Design review of a minibinder against a putative addiction module antidote protein

The target was a putative addiction module antidote protein from Pasteurellaceae.

Target sequence: MKFIEYDAAKYLTDEETIAFYLTDALENGSEAEFLLALKNVAKARGMTQLAKDSGVPRESLYKTLSGESKPRFETITKIVNALGVNLAFTPRSTSI

Starting binder sequence: QSIIETLKSPLKSLRRILKFFEERAEKILKDGDSSSEEAKKDLEKLKKLIRALRADIKQVEEEIKKAQ

The two are predicted to dock like this:
Amino acid sequence: MKFIEYDAAKYLTDEETIAFYLTDALENGSEAEFLLALKNVAKARGMTQLAKDSGVPRESLYKTLSGESKPRFETITKIVNALGVNLAFTPRSTSI
Amino acid sequence: QSIIETLKSPLKSLRRILKFFEERAEKILKDGDSSSEEAKKDLEKLKKLIRALRADIKQVEEEIKKAQ
Repeated sequence: MKFIEYDAAKYLTDEETIAFYLTDALENGSEAEFLLALKNVAKARGMTQLAKDSGVPRESLYKTLSGESKPRFETITKIVNALGVNLAFTPRSTSI
Repeated sequence: QSIIETLKSPLKSLRRILKFFEERAEKILKDGDSSSEEAKKDLEKLKKLIRALRADIKQVEEEIKKAQ
């Protein structure tokens, strides 16, 4: 196979970078793009360690991050918090 | 094409990370302390990461061109 193995995970080495990366995917991408971004960060951290830290079973992590199942919001928040970042909301621009 | 669509998602991910590294480098350059030894080390590390990331992006873009 001539496809270049390509791994954003090697750049996702600190929480500040991870927070920016996930936030940008959430704000400017589709749900599928956000889940893929989350998968890339999970890969950098390790699935076994993330399961331990999040309290989400490893099989459930794999299914959620592959898009095989519809994620529950509780599952997403557990994963995000275990990665060392918080979900945050910013106001949308208003015309006033 | 299937291979083009497979490559677009990694490309978006890398461009997101590049955006962050470039913004951080600009912030270091704008700080009044940009000549400090610590700032110089941080900037050099970021320059290496940006160079590597741009090379990876170029490689993905070239594979997309081949598939067209």

All structures and effects described here were computed, by predicting each complex and assessing its interface, and none was measured.

Step 1. Mutating binder leucine 14 to glycine in the first helix and glutamate 63 to aspartate in the second was predicted to be tolerated, with no clear gain. Leu14 had rested against target Ala8 and Tyr11, whereas glycine only grazed target Tyr6, and neither acid at position 63 held a contact. The backbone of binder Pro10 gained a hydrogen bond to target Tyr6, perhaps offsetting the lost packing. The starting design remained the reference, the design on which the next mutations were made.

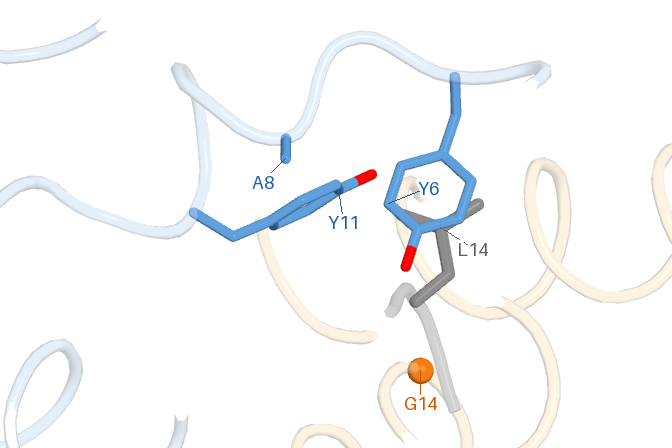
Binder leucine 14 to glycine near target Tyr6, Ala8 and Tyr11, with the old side chain gray, the new one orange and target residues blue. The close-ups each come from a single predicted structure, whose polar contacts are dashed; the text follows the consensus of the predictions, so the two can differ.

Step 2. Proline 10 to leucine in the first helix, again with glutamate 63 to aspartate, was predicted to strengthen binding. Leu10 lay against target Tyr6 as proline had, and this time Asp63 packed against that tyrosine and hydrogen bonded to it. Removing a proline may also have steadied the helix, although the contributions could not be cleanly separated. Both mutations entered the reference.

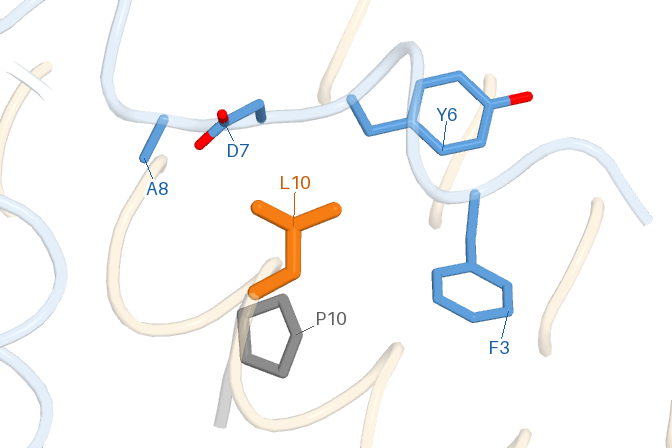
Binder proline 10 to leucine beside target Phe3, Tyr6, Asp7 and Ala8.

Step 3. A variant with leucine 29 to lysine and aspartate 56 to glutamate underperformed the reference in silico. Position 29, in the first helix, had no lasting target contact in either form. In the second helix, Glu56 kept the salt bridge to target Lys10 and the hydrogen bond to target Tyr11, and also reached target Tyr6. However, binder Ala52 and Leu53 lost their backbone hydrogen bonds to Tyr11, suggesting that the longer acid disturbed the fit around that ring.

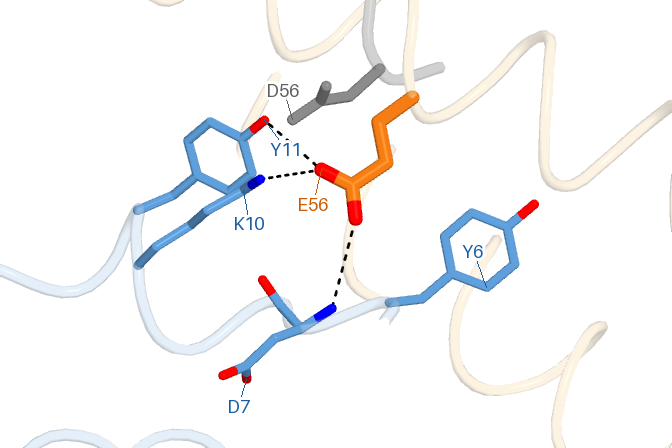
Binder aspartate 56 to glutamate with target Tyr6, Asp7, Lys10 and Tyr11.

Step 4. Changing phenylalanine 20 to aspartate and aspartate 56 to leucine was predicted to be severely damaging. The variant could not be placed reliably on the target, so only the former contacts offered clues. Binder Phe20, in the first helix, had covered target Glu16, Thr17 and Phe20, where a small acid would probably lose packing and be repelled by Glu16. Leucine at position 56 could supply neither the charge for target Lys10 nor the side-chain hydrogen bond to target Tyr11.

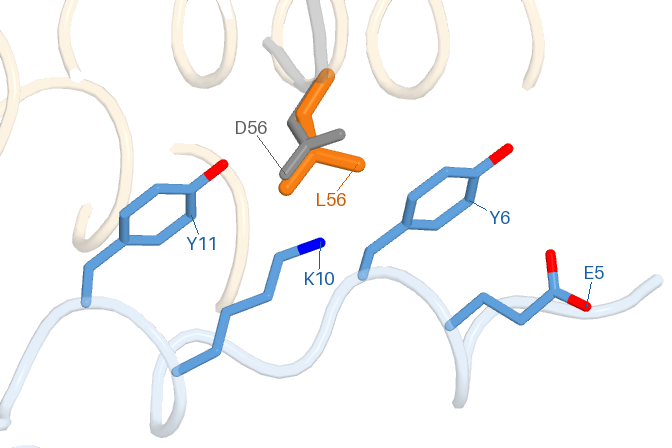
Binder aspartate 56 to leucine, overlaid on the reference pose, near target Glu5, Tyr6, Lys10 and Tyr11.

Step 5. With arginine 16 to glutamate and phenylalanine 21 to leucine, both in the first helix, predicted binding was far weaker. No dependable complex emerged. Arg16 had lain along target Tyr21, Asp24 and Ala25 and formed a salt bridge with Asp24, so reversing its charge plausibly introduced repulsion. The smaller Leu21 may also have filled less of the space that the ring had occupied against target Tyr11 and Thr17.

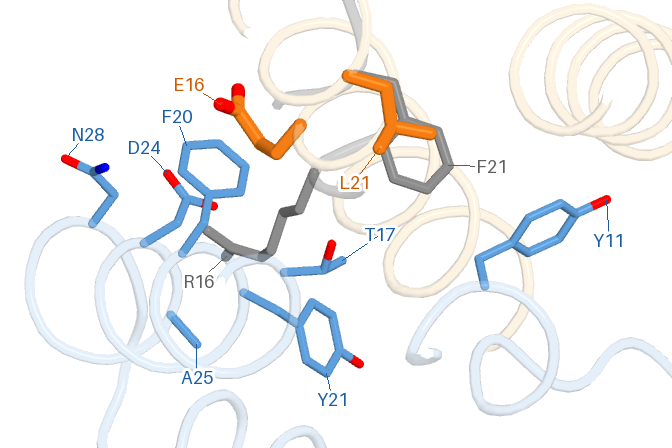
Binder arginine 16 to glutamate and phenylalanine 21 to leucine, with target Tyr11, Thr17, Tyr21 and Asp24.

Step 6. Serine 9 to phenylalanine and serine 13 to methionine, a turn apart in the first helix, were together expected to hurt. Phe9 gained packing against target Glu33 and Leu36, but Met13 gave up the serine's hydrogen bonds to target Tyr21 and Asn40 while still touching Tyr21. Binder Lys12, Leu14 and Lys19 also lost some packing. The added bulk apparently did not repay the loss of a small, well-placed hydroxyl.

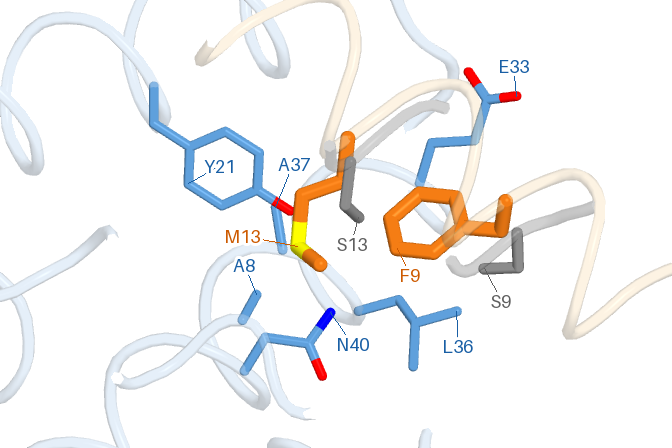
Binder serine 13 to methionine and serine 9 to phenylalanine, with target Tyr21, Glu33, Leu36 and Asn40.

Step 7. In the second helix, leucine 53 to tyrosine with aspartate 63 to threonine was predicted to weaken binding greatly. The binder's position became uncertain. Leu53 had sat against target Tyr11, with a backbone hydrogen bond to it, and a larger ring may have crowded that close fit. The Asp63 contacts with target Tyr6 were also at stake, so the blame could not be assigned.

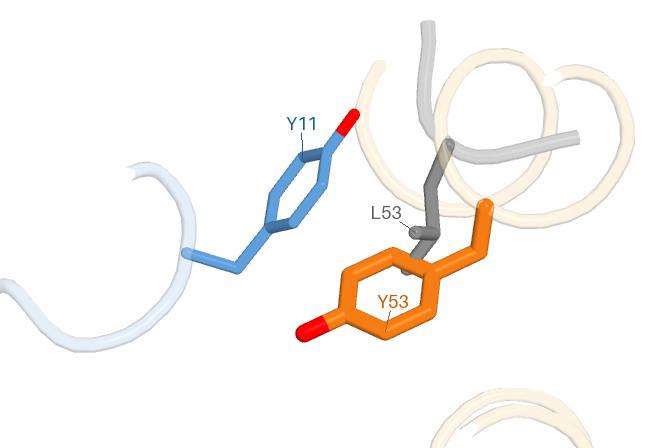
Binder leucine 53 to tyrosine beside target Tyr11.

Step 8. The pairing of lysine 12 to threonine and arginine 24 to tryptophan underperformed by a wide margin in silico. It yielded no trustworthy binding arrangement. Both first-helix residues had made salt bridges, Lys12 with target Glu33 and Arg24 with target Asp14 and Glu16. Removing both positive charges from an acidic surface was a likely cause, and the bulk of tryptophan may have contributed.

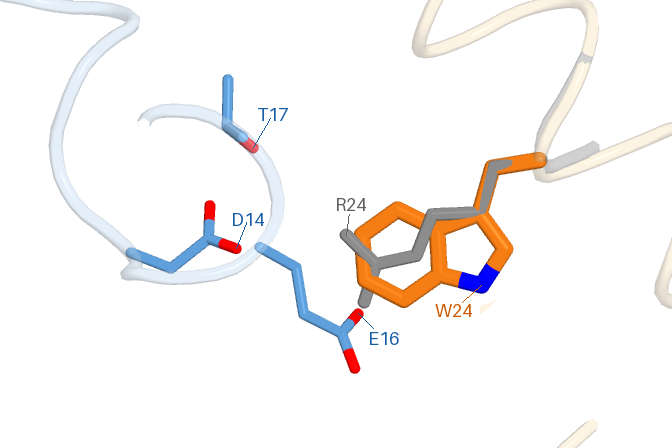
Binder arginine 24 to tryptophan, overlaid on the reference pose, near target Asp14, Glu16 and Thr17.

Step 9. Serine 9 to methionine with arginine 16 to isoleucine left predicted binding about unchanged. Met9 reached target Glu33 and Leu36, while Ile16 settled against target Phe20, Tyr21 and Asp24. The salt bridges from binder Arg16 and Lys19 to Asp24 disappeared, as did the hydrogen bond from binder Ser13 to target Asn40. Nonpolar packing seemed to balance the polar losses, and the reference stayed as it was.

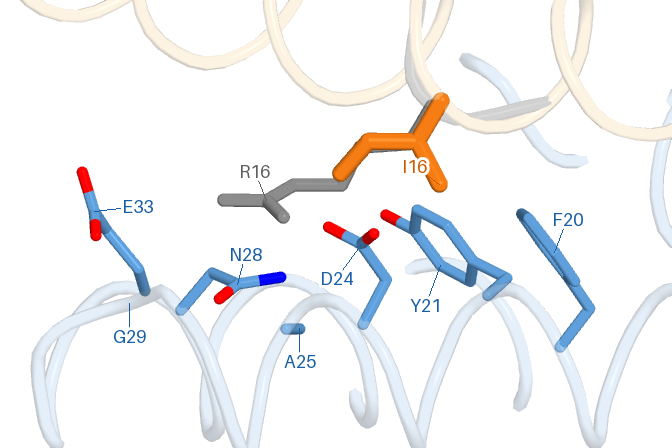
Binder arginine 16 to isoleucine among target Phe20, Tyr21, Asp24 and Ala25.

Step 10. Mutating lysine 19 to leucine and phenylalanine 20 to leucine was predicted to be damaging. Lys19 had touched target Phe20 and paired with target Asp24, and its replacement did neither. Leu20 still met target Thr17 and Phe20 but no longer reached Glu16. Further contacts were lost at binder positions 12, 13 and 16, consistent with a looser fit along the first helix.

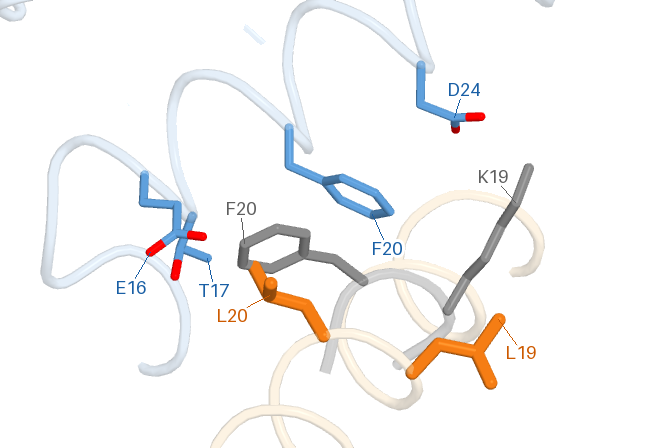
Binder phenylalanine 20 to leucine and lysine 19 to leucine, with target Glu16, Thr17, Phe20 and Asp24.

Step 11. Isoleucine 3 to methionine with arginine 16 to valine outperformed the reference in silico. Near the start of the first helix, Met3 reached target Met1 and Phe3, where isoleucine had made no stable contact. Val16 fitted against target Phe20, Tyr21 and Asp24, although the salt bridges to Asp24 were again lost. As in step 9, a branched nonpolar residue appeared to suit these aromatic rings, but the gain could have come from either mutation. Both were carried forward.

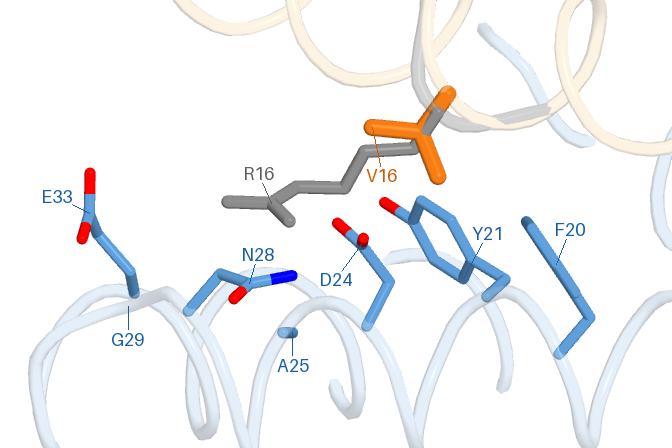
Binder arginine 16 to valine among target Phe20, Tyr21, Asp24 and Ala25.

Step 12. Leucine 53 to histidine and aspartate 56 to arginine were together expected to hurt badly. The prediction did not settle on a credible complex. Both original residues had held target Tyr11, and Asp56 had also paired with target Lys10. Arginine would set a positive charge beside that lysine, while histidine would make a nonpolar contact more polar, and either could have disrupted the site.

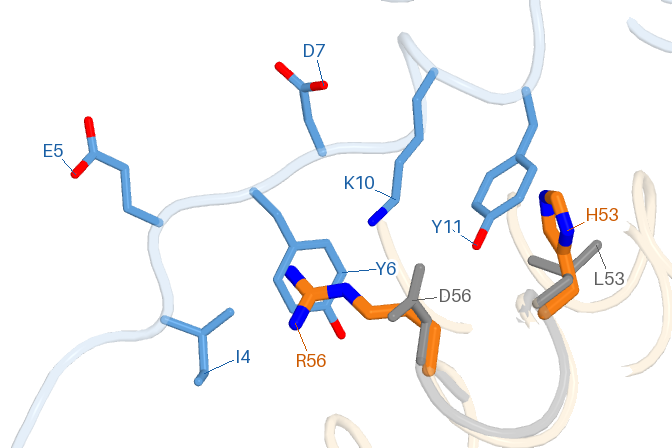
Binder aspartate 56 to arginine and leucine 53 to histidine, overlaid on the reference pose, near target Tyr6, Asp7, Lys10 and Tyr11.

Step 13. Changing leucine 14 to phenylalanine and aspartate 63 back to glutamate was predicted to be advantageous. Phe14 kept the contacts with target Ala8 and Tyr11 and extended to Asp7. Asp63, which by then touched only target Ile4, gave way to a glutamate with no persistent partner. The broader aromatic surface at position 14 seemed the likelier explanation, though it was not tested alone. This variant became the reference.

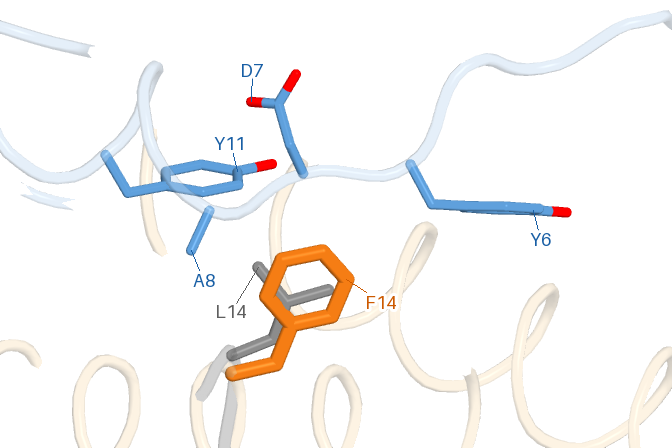
Binder leucine 14 to phenylalanine with target Tyr6, Asp7, Ala8 and Tyr11.

Step 14. When phenylalanine 20 to leucine was combined with glutamate 23 to aspartate, predicted binding was much weaker. Leu20 again fell short of target Glu16, and Asp23, a turn further along, lost the glutamate's faint contact with target Phe20. Binder Lys19 also came away from target Phe20, and binder Phe21 from target Thr17. Together with step 10, this suggested that leucine was too small to replace the ring at position 20.

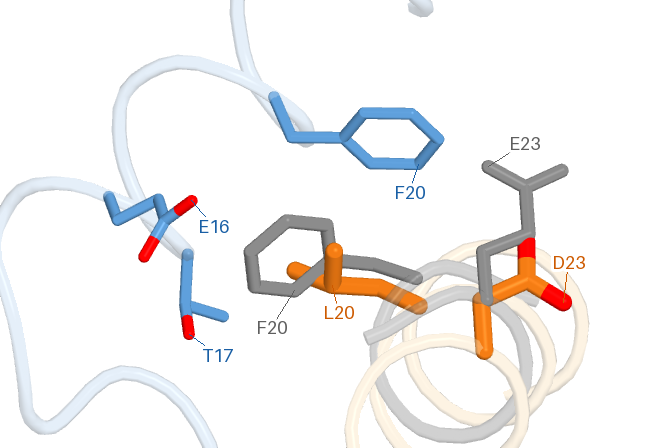
Binder phenylalanine 20 to leucine and glutamate 23 to aspartate, with target Glu16, Thr17 and Phe20.

Step 15. Lysine 12 to threonine with serine 13 to valine was predicted to weaken binding sharply. Thr12 lost the salt bridge to target Glu33. Val13 still touched target Tyr21 but lacked the hydroxyl that had hydrogen bonded to it, and binder Ile17 lost its packing against the same ring. This part of the target appeared to need polar partners as well as close contact.

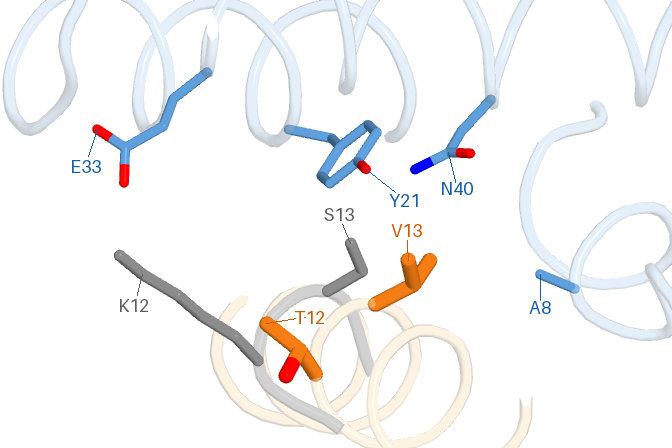
Binder serine 13 to valine and lysine 12 to threonine, with target Ala8, Tyr21, Glu33 and Asn40.

Step 16. A design carrying lysine 12 to glycine and valine 16 to isoleucine underperformed in silico. Ile16 touched the same target residues as valine, while Gly12 gave up the salt bridge to target Glu33. Binder Ser13 regained its hydrogen bond to target Asn40, and binder Lys19 its salt bridge to target Asp24. These gains were presumably outweighed by the missing lysine or by glycine's tendency to loosen a helix.

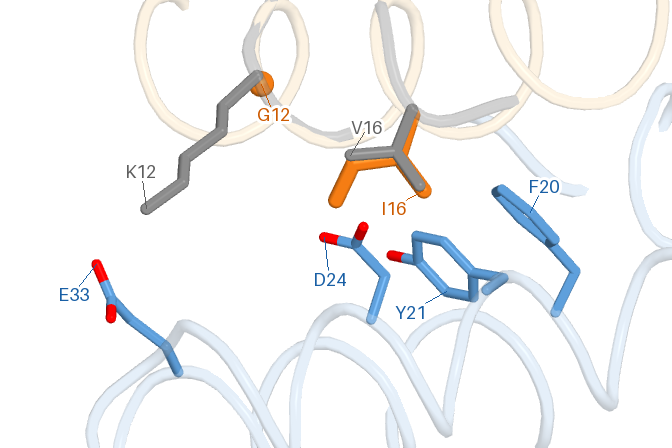
Binder valine 16 to isoleucine and lysine 12 to glycine, with target Phe20, Tyr21, Asp24 and Glu33.

Step 17. Phenylalanine 21 to tyrosine and arginine 24 to glutamine were together expected to help. Binder Tyr21 stayed against target Tyr11 and added a hydrogen bond to its backbone, while losing contact with target Thr17. Gln24 only brushed target Glu16, where arginine had made salt bridges to Asp14 and Glu16. The new hydrogen bond may have been worth more than those charge pairs, which also suggested that losing Arg24 did not alone explain step 8. Both mutations joined the reference.

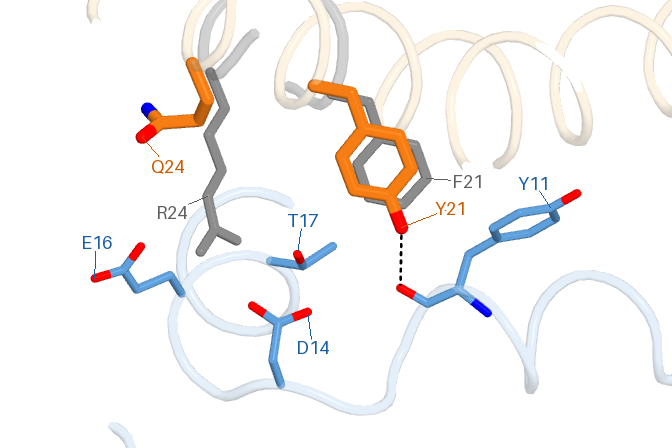
Binder phenylalanine 21 to tyrosine and arginine 24 to glutamine, with target Tyr11, Asp14, Glu16 and Thr17.

Step 18. Combining leucine 53 to tyrosine with aspartate 56 to leucine was predicted to be highly damaging. As when these mutations appeared in steps 4 and 7, no reliable placement of the binder was found. The pair probably crowded target Tyr11 while removing the acid that had engaged both that residue and target Lys10.

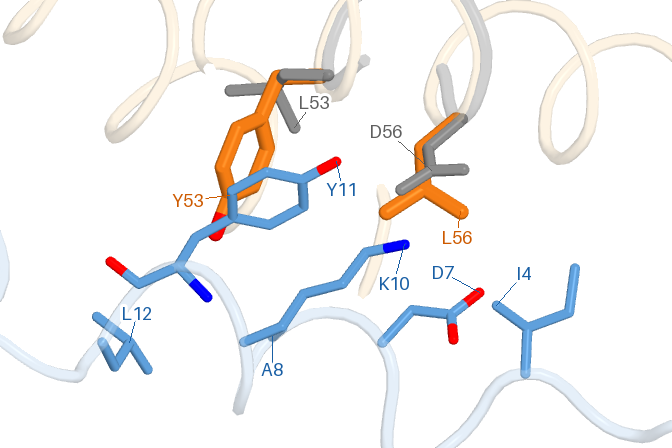
Binder aspartate 56 to leucine and leucine 53 to tyrosine, overlaid on the reference pose, near target Ala8, Lys10, Tyr11 and Leu12.

Step 19. With leucine 11 to lysine in the first helix and glutamate 63 to aspartate, predicted binding was weaker. The contacts did not explain this. Binder position 11 had no steady partner in either form, while Asp63 gained packing against target Phe3 and Tyr6 and a hydrogen bond to Tyr6. One possibility was that Leu11 had supported the binder's own fold. Neither mutation was kept.

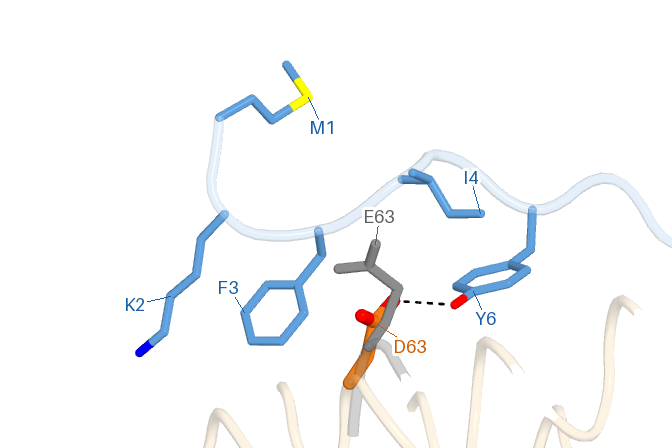
Binder glutamate 63 to aspartate near target Phe3, Ile4 and Tyr6.

The best design was the reference from step 17, which far outperformed the start in silico and had a confidently predicted interface. It differed from the start by Met3, Leu10, Phe14, Val16, Tyr21 and Gln24, with position 63 restored to glutamate.

Final binder sequence: QSMIETLKSLLKSFRVILKFYEEQAEKILKDGDSSSEEAKKDLEKLKKLIRALRADIKQVEEEIKKAQ

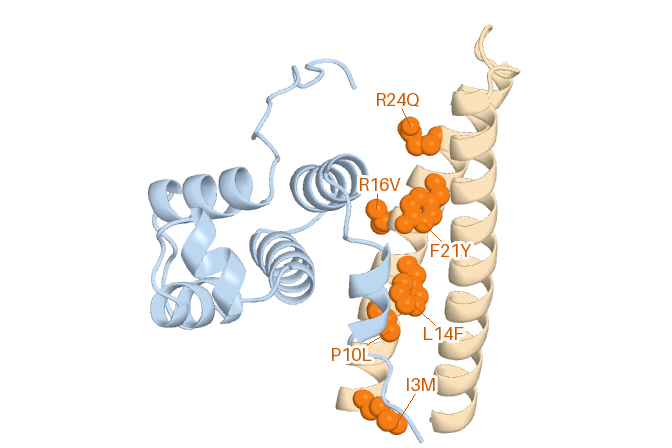
The whole final complex, with the target pale blue, the binder pale orange and the side chains that differ from the start as orange spheres.

Overall, the predictions favored a binder that enclosed target Tyr11 between its helices. The first helix supplied aromatic Phe14, nonpolar Ile17 and a Tyr21 able to hydrogen bond to the target backbone. The second supplied Leu49, Ala52, Leu53 and a short acid, Asp56, which also paired with target Lys10. Around target Phe20 and Tyr21, the favored binder residues were a small hydroxyl-bearing serine at 13, a compact nonpolar valine at 16, lysine at 19 and phenylalanine at 20, with a positive charge at 12 facing target Glu33. Arginine was dispensable at binder positions 16 and 24. Met3 and Leu10 arrived in favorable steps but were not among the final interface contacts.

The predictions disfavored removing binder Lys12, replacing Ser13 with a nonpolar residue, placing an acid at 16, shrinking Phe20, putting a ring at 53, and lengthening, neutralizing or reversing the acid at 56. Because every step changed two residues, these preferences remained inferences, best supported at positions 12, 13, 20, 53 and 56, where different pairings pointed the same way.